The starting design was an antibody Fv that lay across a largely helical surface of a GYD domain-containing protein from a Deltaproteobacteria bacterium. Structures and effects on binding were all computed, not measured.

Target sequence: MPVYVSLLRFTQQGVEAVKEQGSRMDRIKEAYRAAGGELIAYYATRGRYDGIAVYRMKDDAAAAAFCLAIMSKGNVRSETMRAFEEAEYREILGNLPS

Starting design: VH: QVQLQESGPGLVKPSETLSLTCTVSGGSMLLNLLSWIRQPPGKGLEWIGYITVAGQAAYNPSLRSRVTISVDTSKNQFSLKLSSVTAADTAVYYCARLQLIWNPLTEARVIWGQGTMVTVSS VL: DIQMTQSPSSLSASVGDRVTITCQASQDIKKRLNWYQQKPGKAPKLLIYDADNLDTGVPSRFSGSGSGTDFTFTISSLQPEDIATYYCQQDKSAPWTFGLGTKVDIK

Modelled complex:
Amino acid sequence: MPVYVSLLRFTQQGVEAVKEQGSRMDRIKEAYRAAGGELIAYYATRGRYDGIAVYRMKDDAAAAAFCLAIMSKGNVRSETMRAFEEAEYREILGNLPS
Amino acid sequence: QVQLQESGPGLVKPSETLSLTCTVSGGSMLLNLLSWIRQPPGKGLEWIGYITVAGQAAYNPSLRSRVTISVDTSKNQFSLKLSSVTAADTAVYYCARLQLIWNPLTEARVIWGQGTMVTVSS
Amino acid sequence: DIQMTQSPSSLSASVGDRVTITCQASQDIKKRLNWYQQKPGKAPKLLIYDADNLDTGVPSRFSGSGSGTDFTFTISSLQPEDIATYYCQQDKSAPWTFGLGTKVDIK
């Protein structure tokens, strides 16, 4: 399954809801699984972004639908990148023209 | 606003299959556990099972051999089939949508349908 | 399966009284405990999720507390519209299970 990285920023609404974050973290993992994917890692961050999620989804359409569904709740905005694991990236490099 | 509506026959003969459909309107099923719960007349609540849009299901072990929950994302529906019914299966059947990710300031965590009475009788 | 033991099975109280209902899980469910209100002929309504969070639109006279195996639901000042049966329910592991309910009446 393809890997994705989402860079997350809380909206003002999301900041107001963050006080309940501890009770919601287990359910976030369930949400990725419910969408047919898997949360690989999550990091709370400080600075420009408030969090980083690394996850697998079936394909680009599934990842887009999941991100749109999450953003539609109004608590976060995300910037999402398709990521390549090392072995996958080495294969891509091996196919470059000489 | 999100609404759930159960539909299906209100009367089912013994040994036949009870079949119900829940239609979700005004919202997505993607971030949700799509659940069936029943309540025999004058009695408490019994969880039947849930399904996700990815097809992952969990069932009450007391019903597992007779129950199947399915999802049709194109119709925004999920369904319950309970085979080999008896009078003990007479109950109000509820569908419910439990949100895994939601806005706690503006959204209810769980939305229930109104319930539909299913009677198992000759 | 996780059994939920709810008490009392019924109670009567006066308008304005503090009402307390307890729920005990047969094993550790952390804070994965919900409280529902059900009026006759109606679907259950979620009041409290994850032991102590009010669902949106739920009046502040309702509260919950607890963690692990022992949980408490409180109505700080009973109102006439609070006549209902109340259920606790765990969602830590399948099968999700409910308490047998507490019927609350006004004297």

Numbering runs sequentially along each chain. Heavy-chain Leu30 and Leu31 (CDR-H1) covered a nonpolar patch around target Ala65, Phe66, Ala69 and Ile70, while CDR-H2 met target Arg33 and Ala34. In CDR-H3, Leu100 and Ile101 rested on target Ala31, and Gln99, Asn103 and Glu107 engaged target Lys73. Light-chain Asp50 and Asp91 formed salt bridges with target Arg27, and light-chain Arg32 paired with target Glu30.

Against the starting design, heavy-chain L98I + light-chain N53S tied on predicted affinity. Both positions were peripheral. Heavy-chain Leu98 had only grazed target Arg27 and Ile98 made no steady contact, while light-chain Ser53 brushed target Glu20 as Asn53 had. Neither change was kept.

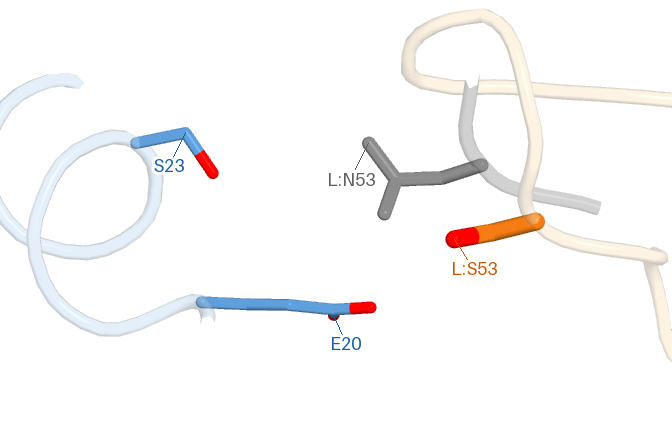
Light-chain N53S near target Glu20 and Ser23, with the old side chain gray, the new one orange and target residues blue. Dashes in these pictures mark polar contacts in a single prediction; the text counts only contacts that most of the models share.

After heavy-chain N32F + N103V, the binder was expected to bind far more loosely, and it could not be placed reliably on the target. Asn32 had made no steady contact, whereas Asn103 had touched target Gln13 and hydrogen-bonded to the target Lys73 backbone. Valine's side chain cannot make that bond, though the bulky Phe32 might equally have disturbed CDR-H1. The pair was discarded.

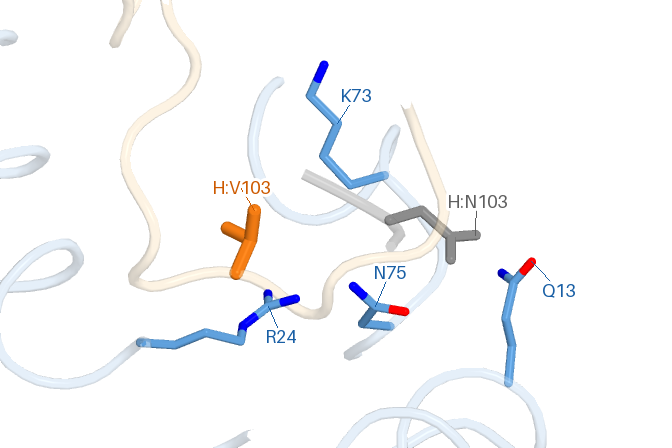
Heavy-chain N103V laid onto the earlier pose, with target Gln13, Lys73 and Asn75.

Heavy-chain L30M probably made no real difference to predicted affinity. Methionine preserved the nonpolar contact with target Ala65 and Ala69, and heavy-chain Ala54 picked up the target Ala35 contact that it gave up. Leucine was retained.

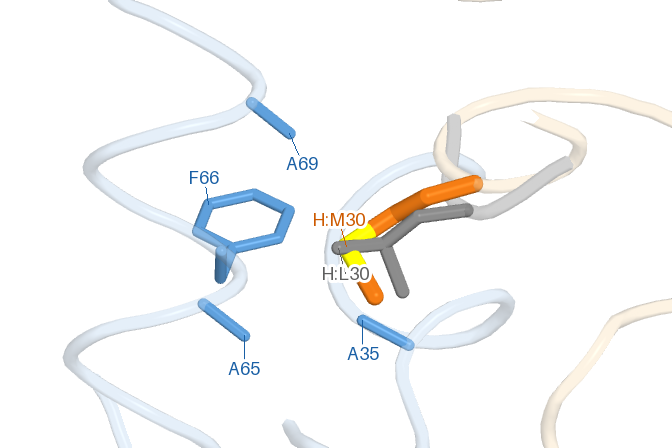
Heavy-chain L30M beside target Ala35, Ala65 and Ala69.

Introducing heavy-chain T52Y + L100Y brought a steep decline in modelled binding, with no dependable pose. Thr52 had lain against target Ala34, and Leu100 against target Glu30 and Ala31. Alanines allow close approach to a helix, so either aromatic ring may have lacked room. Both changes were dropped.

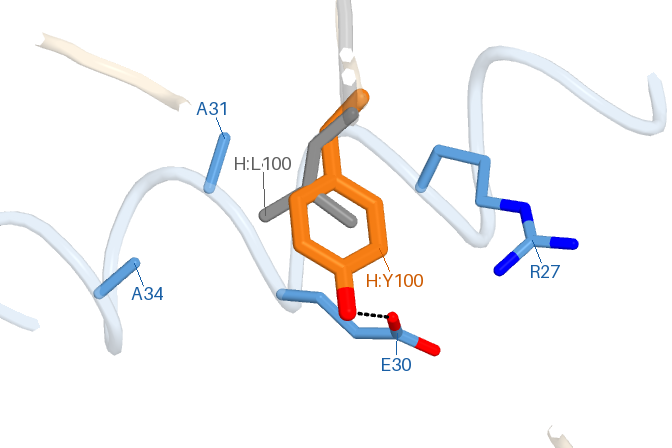
Heavy-chain L100Y with target Glu30, Ala31 and Ala34.

Heavy-chain L31E + W102Y + N103E was predicted to weaken binding and was set aside. Glu31 gained a salt bridge to target Lys73 and still touched Phe66, but lost leucine's packing on Ala69 and Ile70. Tyr102 remained marginal, and Glu103 hydrogen-bonded to target Gln13 and Asn75 instead of the Lys73 backbone. The new polar contacts may not have repaid the cost of placing a charge on the nonpolar patch.

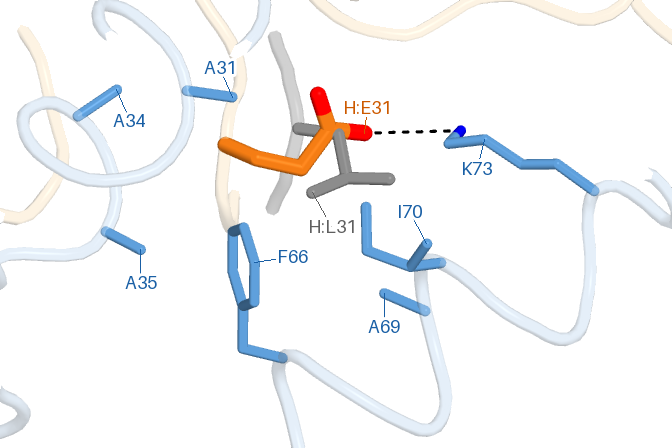
Heavy-chain L31E among target Phe66, Ala69, Ile70 and Lys73.

Heavy-chain L30I + L31V + R109P amounted to a neutral change in computed binding and was not adopted. Ile30 held target Ala65 and Ala69, but the shorter Val31 reached only Phe66. Pro109 removed a positive charge near target Arg27, and light-chain Lys30 gained a salt bridge to target Asp26. These effects may have offset each other, or a smaller nonpolar residue at heavy-chain 31 may have sufficed.

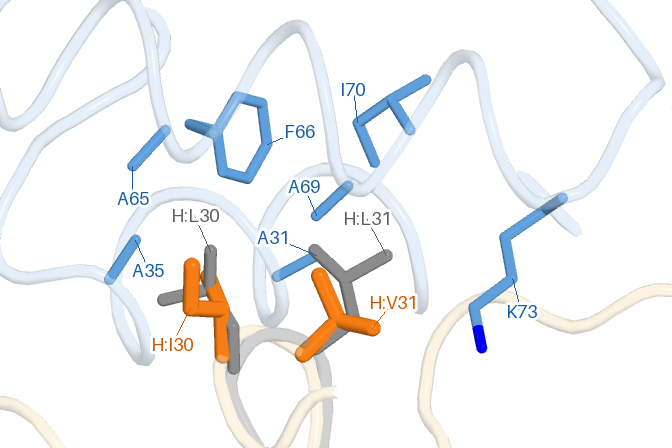
Heavy-chain L30I + L31V against target Ala65, Phe66, Ala69 and Ile70.

Light-chain R32K tied with the working design, still the original, on predicted affinity. Lysine kept a like charge near target Arg27 while losing arginine's packing there and its salt bridge to target Glu30. Light-chain Asp91 also lost its salt bridge, but heavy-chain Ile101 and Trp102 gained packing on target Ile28 and Arg27, respectively, perhaps in compensation. The change was not kept.

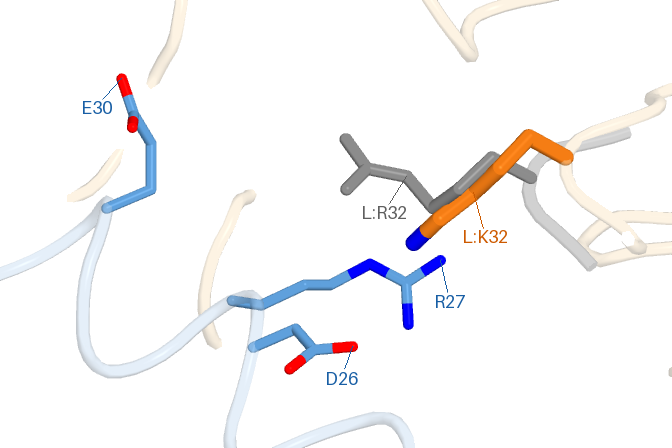
Light-chain R32K near target Asp26, Arg27 and Glu30.

With heavy-chain T52L + L100K, the binder was expected to bind much more weakly, and no reliable complex emerged. Leu52 added bulk where threonine had met target Ala34, and Lys100 put a charge where leucine had covered target Ala31. Although target Glu30 offered a possible partner, the site seemed to need a close nonpolar fit. Neither change was tested alone, and both were rejected.

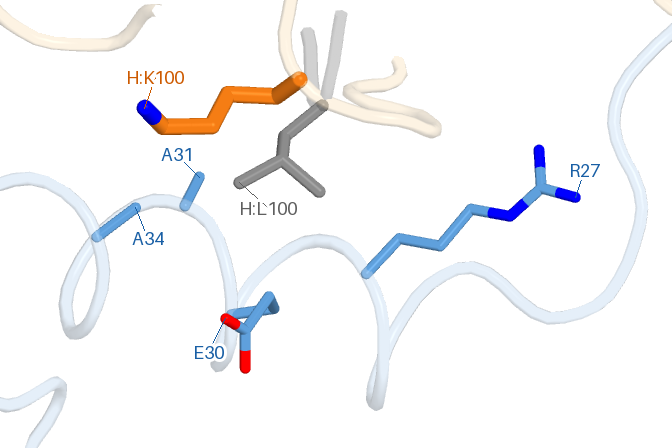
Heavy-chain L100K with target Arg27, Glu30 and Ala31.

Heavy-chain L105I appeared to leave computed affinity where it was. Leucine had only skimmed target Gln13 and Glu16, so little was at stake when isoleucine made no steady contact. The working design stayed the same.

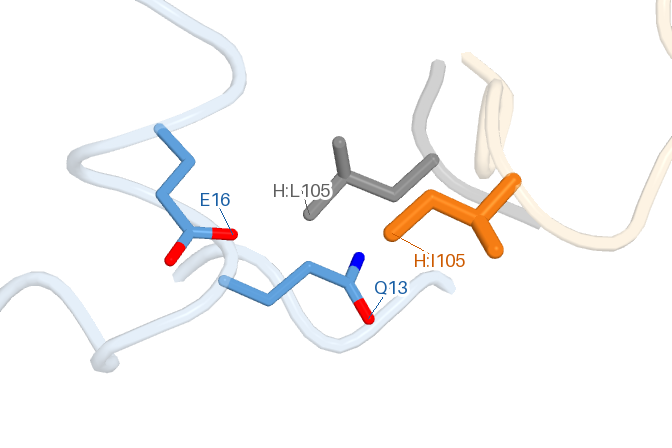
Heavy-chain L105I near target Gln13 and Glu16.

Light-chain D50R + D91S produced a large drop in predicted binding and left the pose uncertain. Both aspartates had paired with target Arg27. Removing them together and adding an arginine plausibly turned attraction into repulsion, and the changes were discarded.

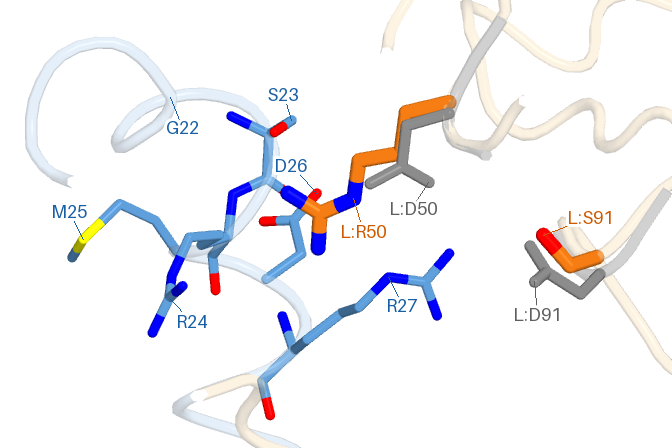
Light-chain D50R + D91S laid onto the earlier pose, with target Arg24, Asp26 and Arg27.

Heavy-chain L105K + light-chain R32Y was predicted to strengthen binding, and this became the working design. Light-chain Tyr32 gave up the salt bridge to target Glu30, but hydrogen-bonded to target Asp26 and packed against it and Arg27 without arginine's like charge. Heavy-chain Lys105 only brushed target Glu16, and light-chain Asp50 lost its salt bridge. The contacts pointed to tyrosine as the likelier contributor, although it was not isolated.

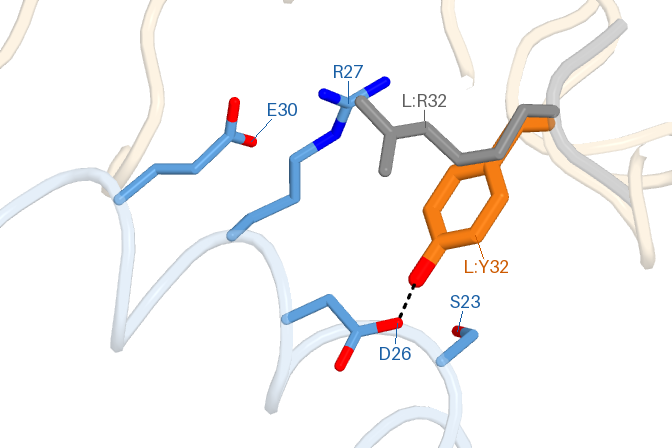
Light-chain R32Y with target Ser23, Asp26, Arg27 and Glu30.

Heavy-chain W102F was an upgrade to modelled binding and was carried forward. Trp102 had made a backbone hydrogen bond with target Asn75, whereas Phe102 barely reached target Lys73 and Asn75. Local contacts therefore did not explain the gain, though a salt bridge appeared elsewhere, between light-chain Lys30 and target Asp26.

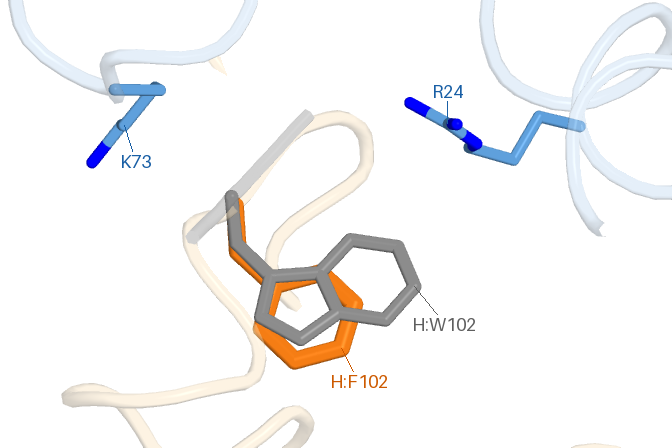
Heavy-chain W102F near target Arg24 and Lys73.

Against this working design, heavy-chain L30R + L31N + Q56N lost heavily on predicted affinity and was dropped. Asn56 preserved the hydrogen bond to the target Arg33 backbone, but Arg30 made no steady contact and Asn31 touched only target Phe66. Since valine had been tolerated with similarly reduced contact, polarity over the nonpolar patch seemed a likelier cause than lost reach alone.

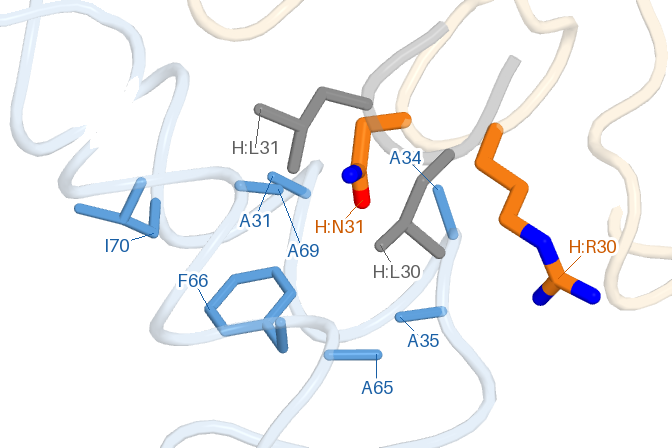
Heavy-chain L30R + L31N facing target Ala65, Phe66, Ala69 and Ile70.

After heavy-chain L34F + T52S + Q99A, the binder was expected to bind more tightly, and all three changes entered the working design. Ser52 kept threonine's packing on target Ala34 and added a hydrogen bond to its backbone, while heavy-chain Ala54 took over the target Ala35 contact from heavy-chain Leu30. Heavy-chain position 34 made no steady contact before or after, and Ala99 forfeited the hydrogen bond to target Lys73. A closer CDR-H2 fit was plausible, but no single change could be credited.

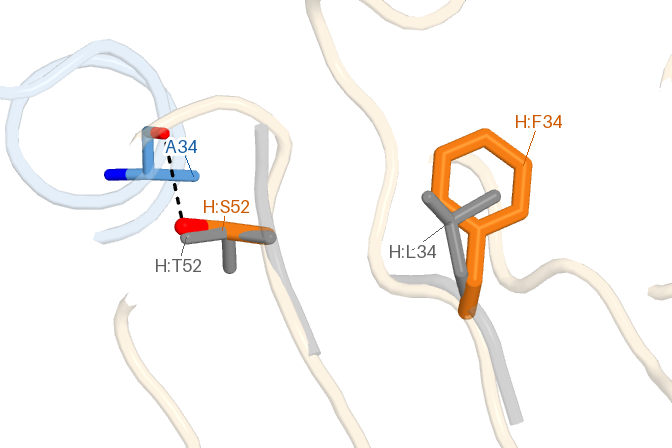
Heavy-chain T52S + L34F with target Ala34.

Heavy-chain L100P + I101V + light-chain D50S came out as a major loss in predicted affinity, with no trustworthy pose, and was rejected. Light-chain Asp50 no longer had a steady contact, which directed suspicion to CDR-H3. There Leu100 had covered target Glu30 and Ala31, and Ile101 had spanned target Ile28, Ala31, Ile70 and Lys73. Proline may have distorted the loop while valine underfilled the site.

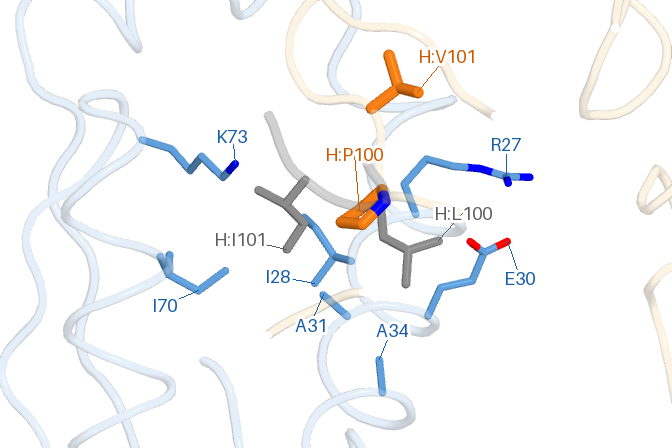
Heavy-chain L100P + I101V among target Ile28, Glu30, Ala31 and Ile70.

Introducing heavy-chain L33W gave no clear shift in computed binding. Leucine had scarcely touched target Ala34, whereas tryptophan packed on target Arg33 and Ala34 and hydrogen-bonded to Glu30. However, heavy-chain Ala54 and Gln56 lost their hydrogen bonds to the target backbone, suggesting an even trade. The change was not adopted.

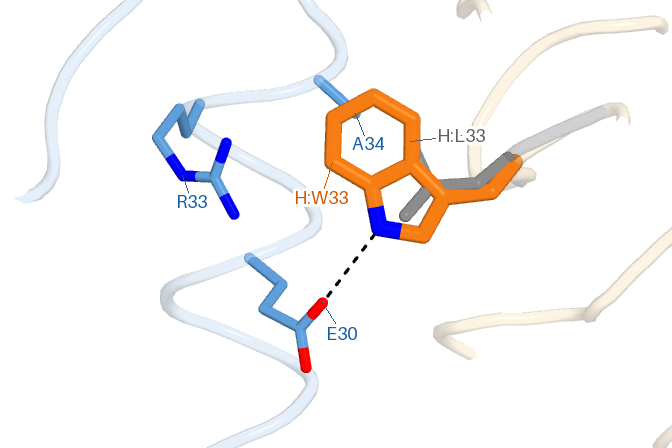
Heavy-chain L33W beside target Glu30, Arg33 and Ala34.

Heavy-chain L30Q was predicted to leave binding about the same and was not kept. Glutamine held target Ala69 but lost Ala65, so this position apparently tolerated an uncharged polar residue while heavy-chain Leu31 remained in place.

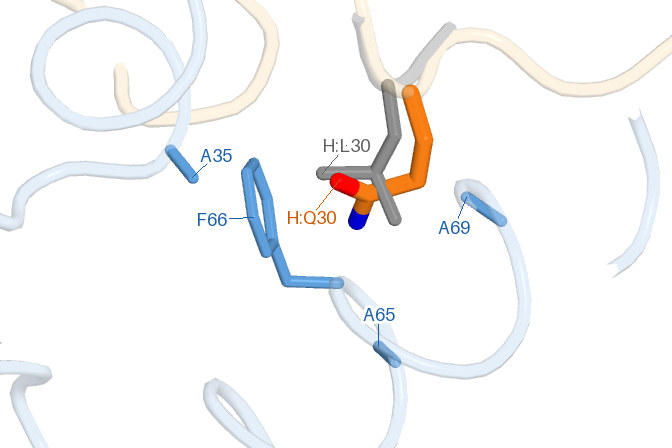
Heavy-chain L30Q near target Ala65 and Ala69.

The best design carried heavy-chain L34F + T52S + Q99A + W102F + L105K and light-chain R32Y. It was predicted to bind far better than the start, with a confidently modelled interface in which heavy-chain Lys105 formed a salt bridge with target Glu16.

Final design: VH: QVQLQESGPGLVKPSETLSLTCTVSGGSMLLNLFSWIRQPPGKGLEWIGYISVAGQAAYNPSLRSRVTISVDTSKNQFSLKLSSVTAADTAVYYCARLALIFNPKTEARVIWGQGTMVTVSS VL: DIQMTQSPSSLSASVGDRVTITCQASQDIKKYLNWYQQKPGKAPKLLIYDADNLDTGVPSRFSGSGSGTDFTFTISSLQPEDIATYYCQQDKSAPWTFGLGTKVDIK

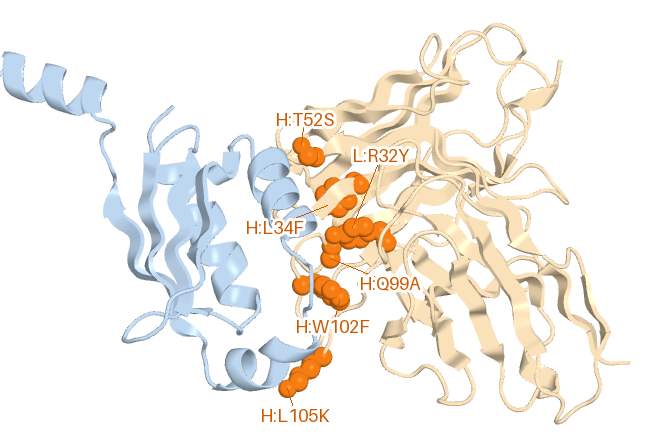
The final complex, with the target pale blue, the binder pale orange and side chains that differ from the start as orange spheres.

Overall, the predictions favored aliphatic side chains at heavy-chain 31, 100 and 101, covering target Ala31, Phe66, Ala69 and Ile70, with more latitude at heavy-chain 30. They favored a small hydroxyl residue at heavy-chain 52, where CDR-H2 hydrogen-bonded to the target backbone, and phenylalanine over tryptophan at heavy-chain 102. Around this core, the best design placed light-chain Tyr32 against target Asp26 and Arg27 and matched charges: light-chain Asp91 with target Arg27, light-chain Lys30 with target Asp26, heavy-chain Glu107 with target Lys73, and heavy-chain Lys105 with target Glu16.

The predictions disfavored polar or charged residues at heavy-chain 31, added bulk at heavy-chain 52, and tyrosine, lysine or proline at heavy-chain 100. They also argued against combining heavy-chain Phe32 with Val103, and against replacing the light-chain aspartates near target Arg27 with a net positive charge. These cautions all came from combined changes, so they apply more firmly to regions than to single residues.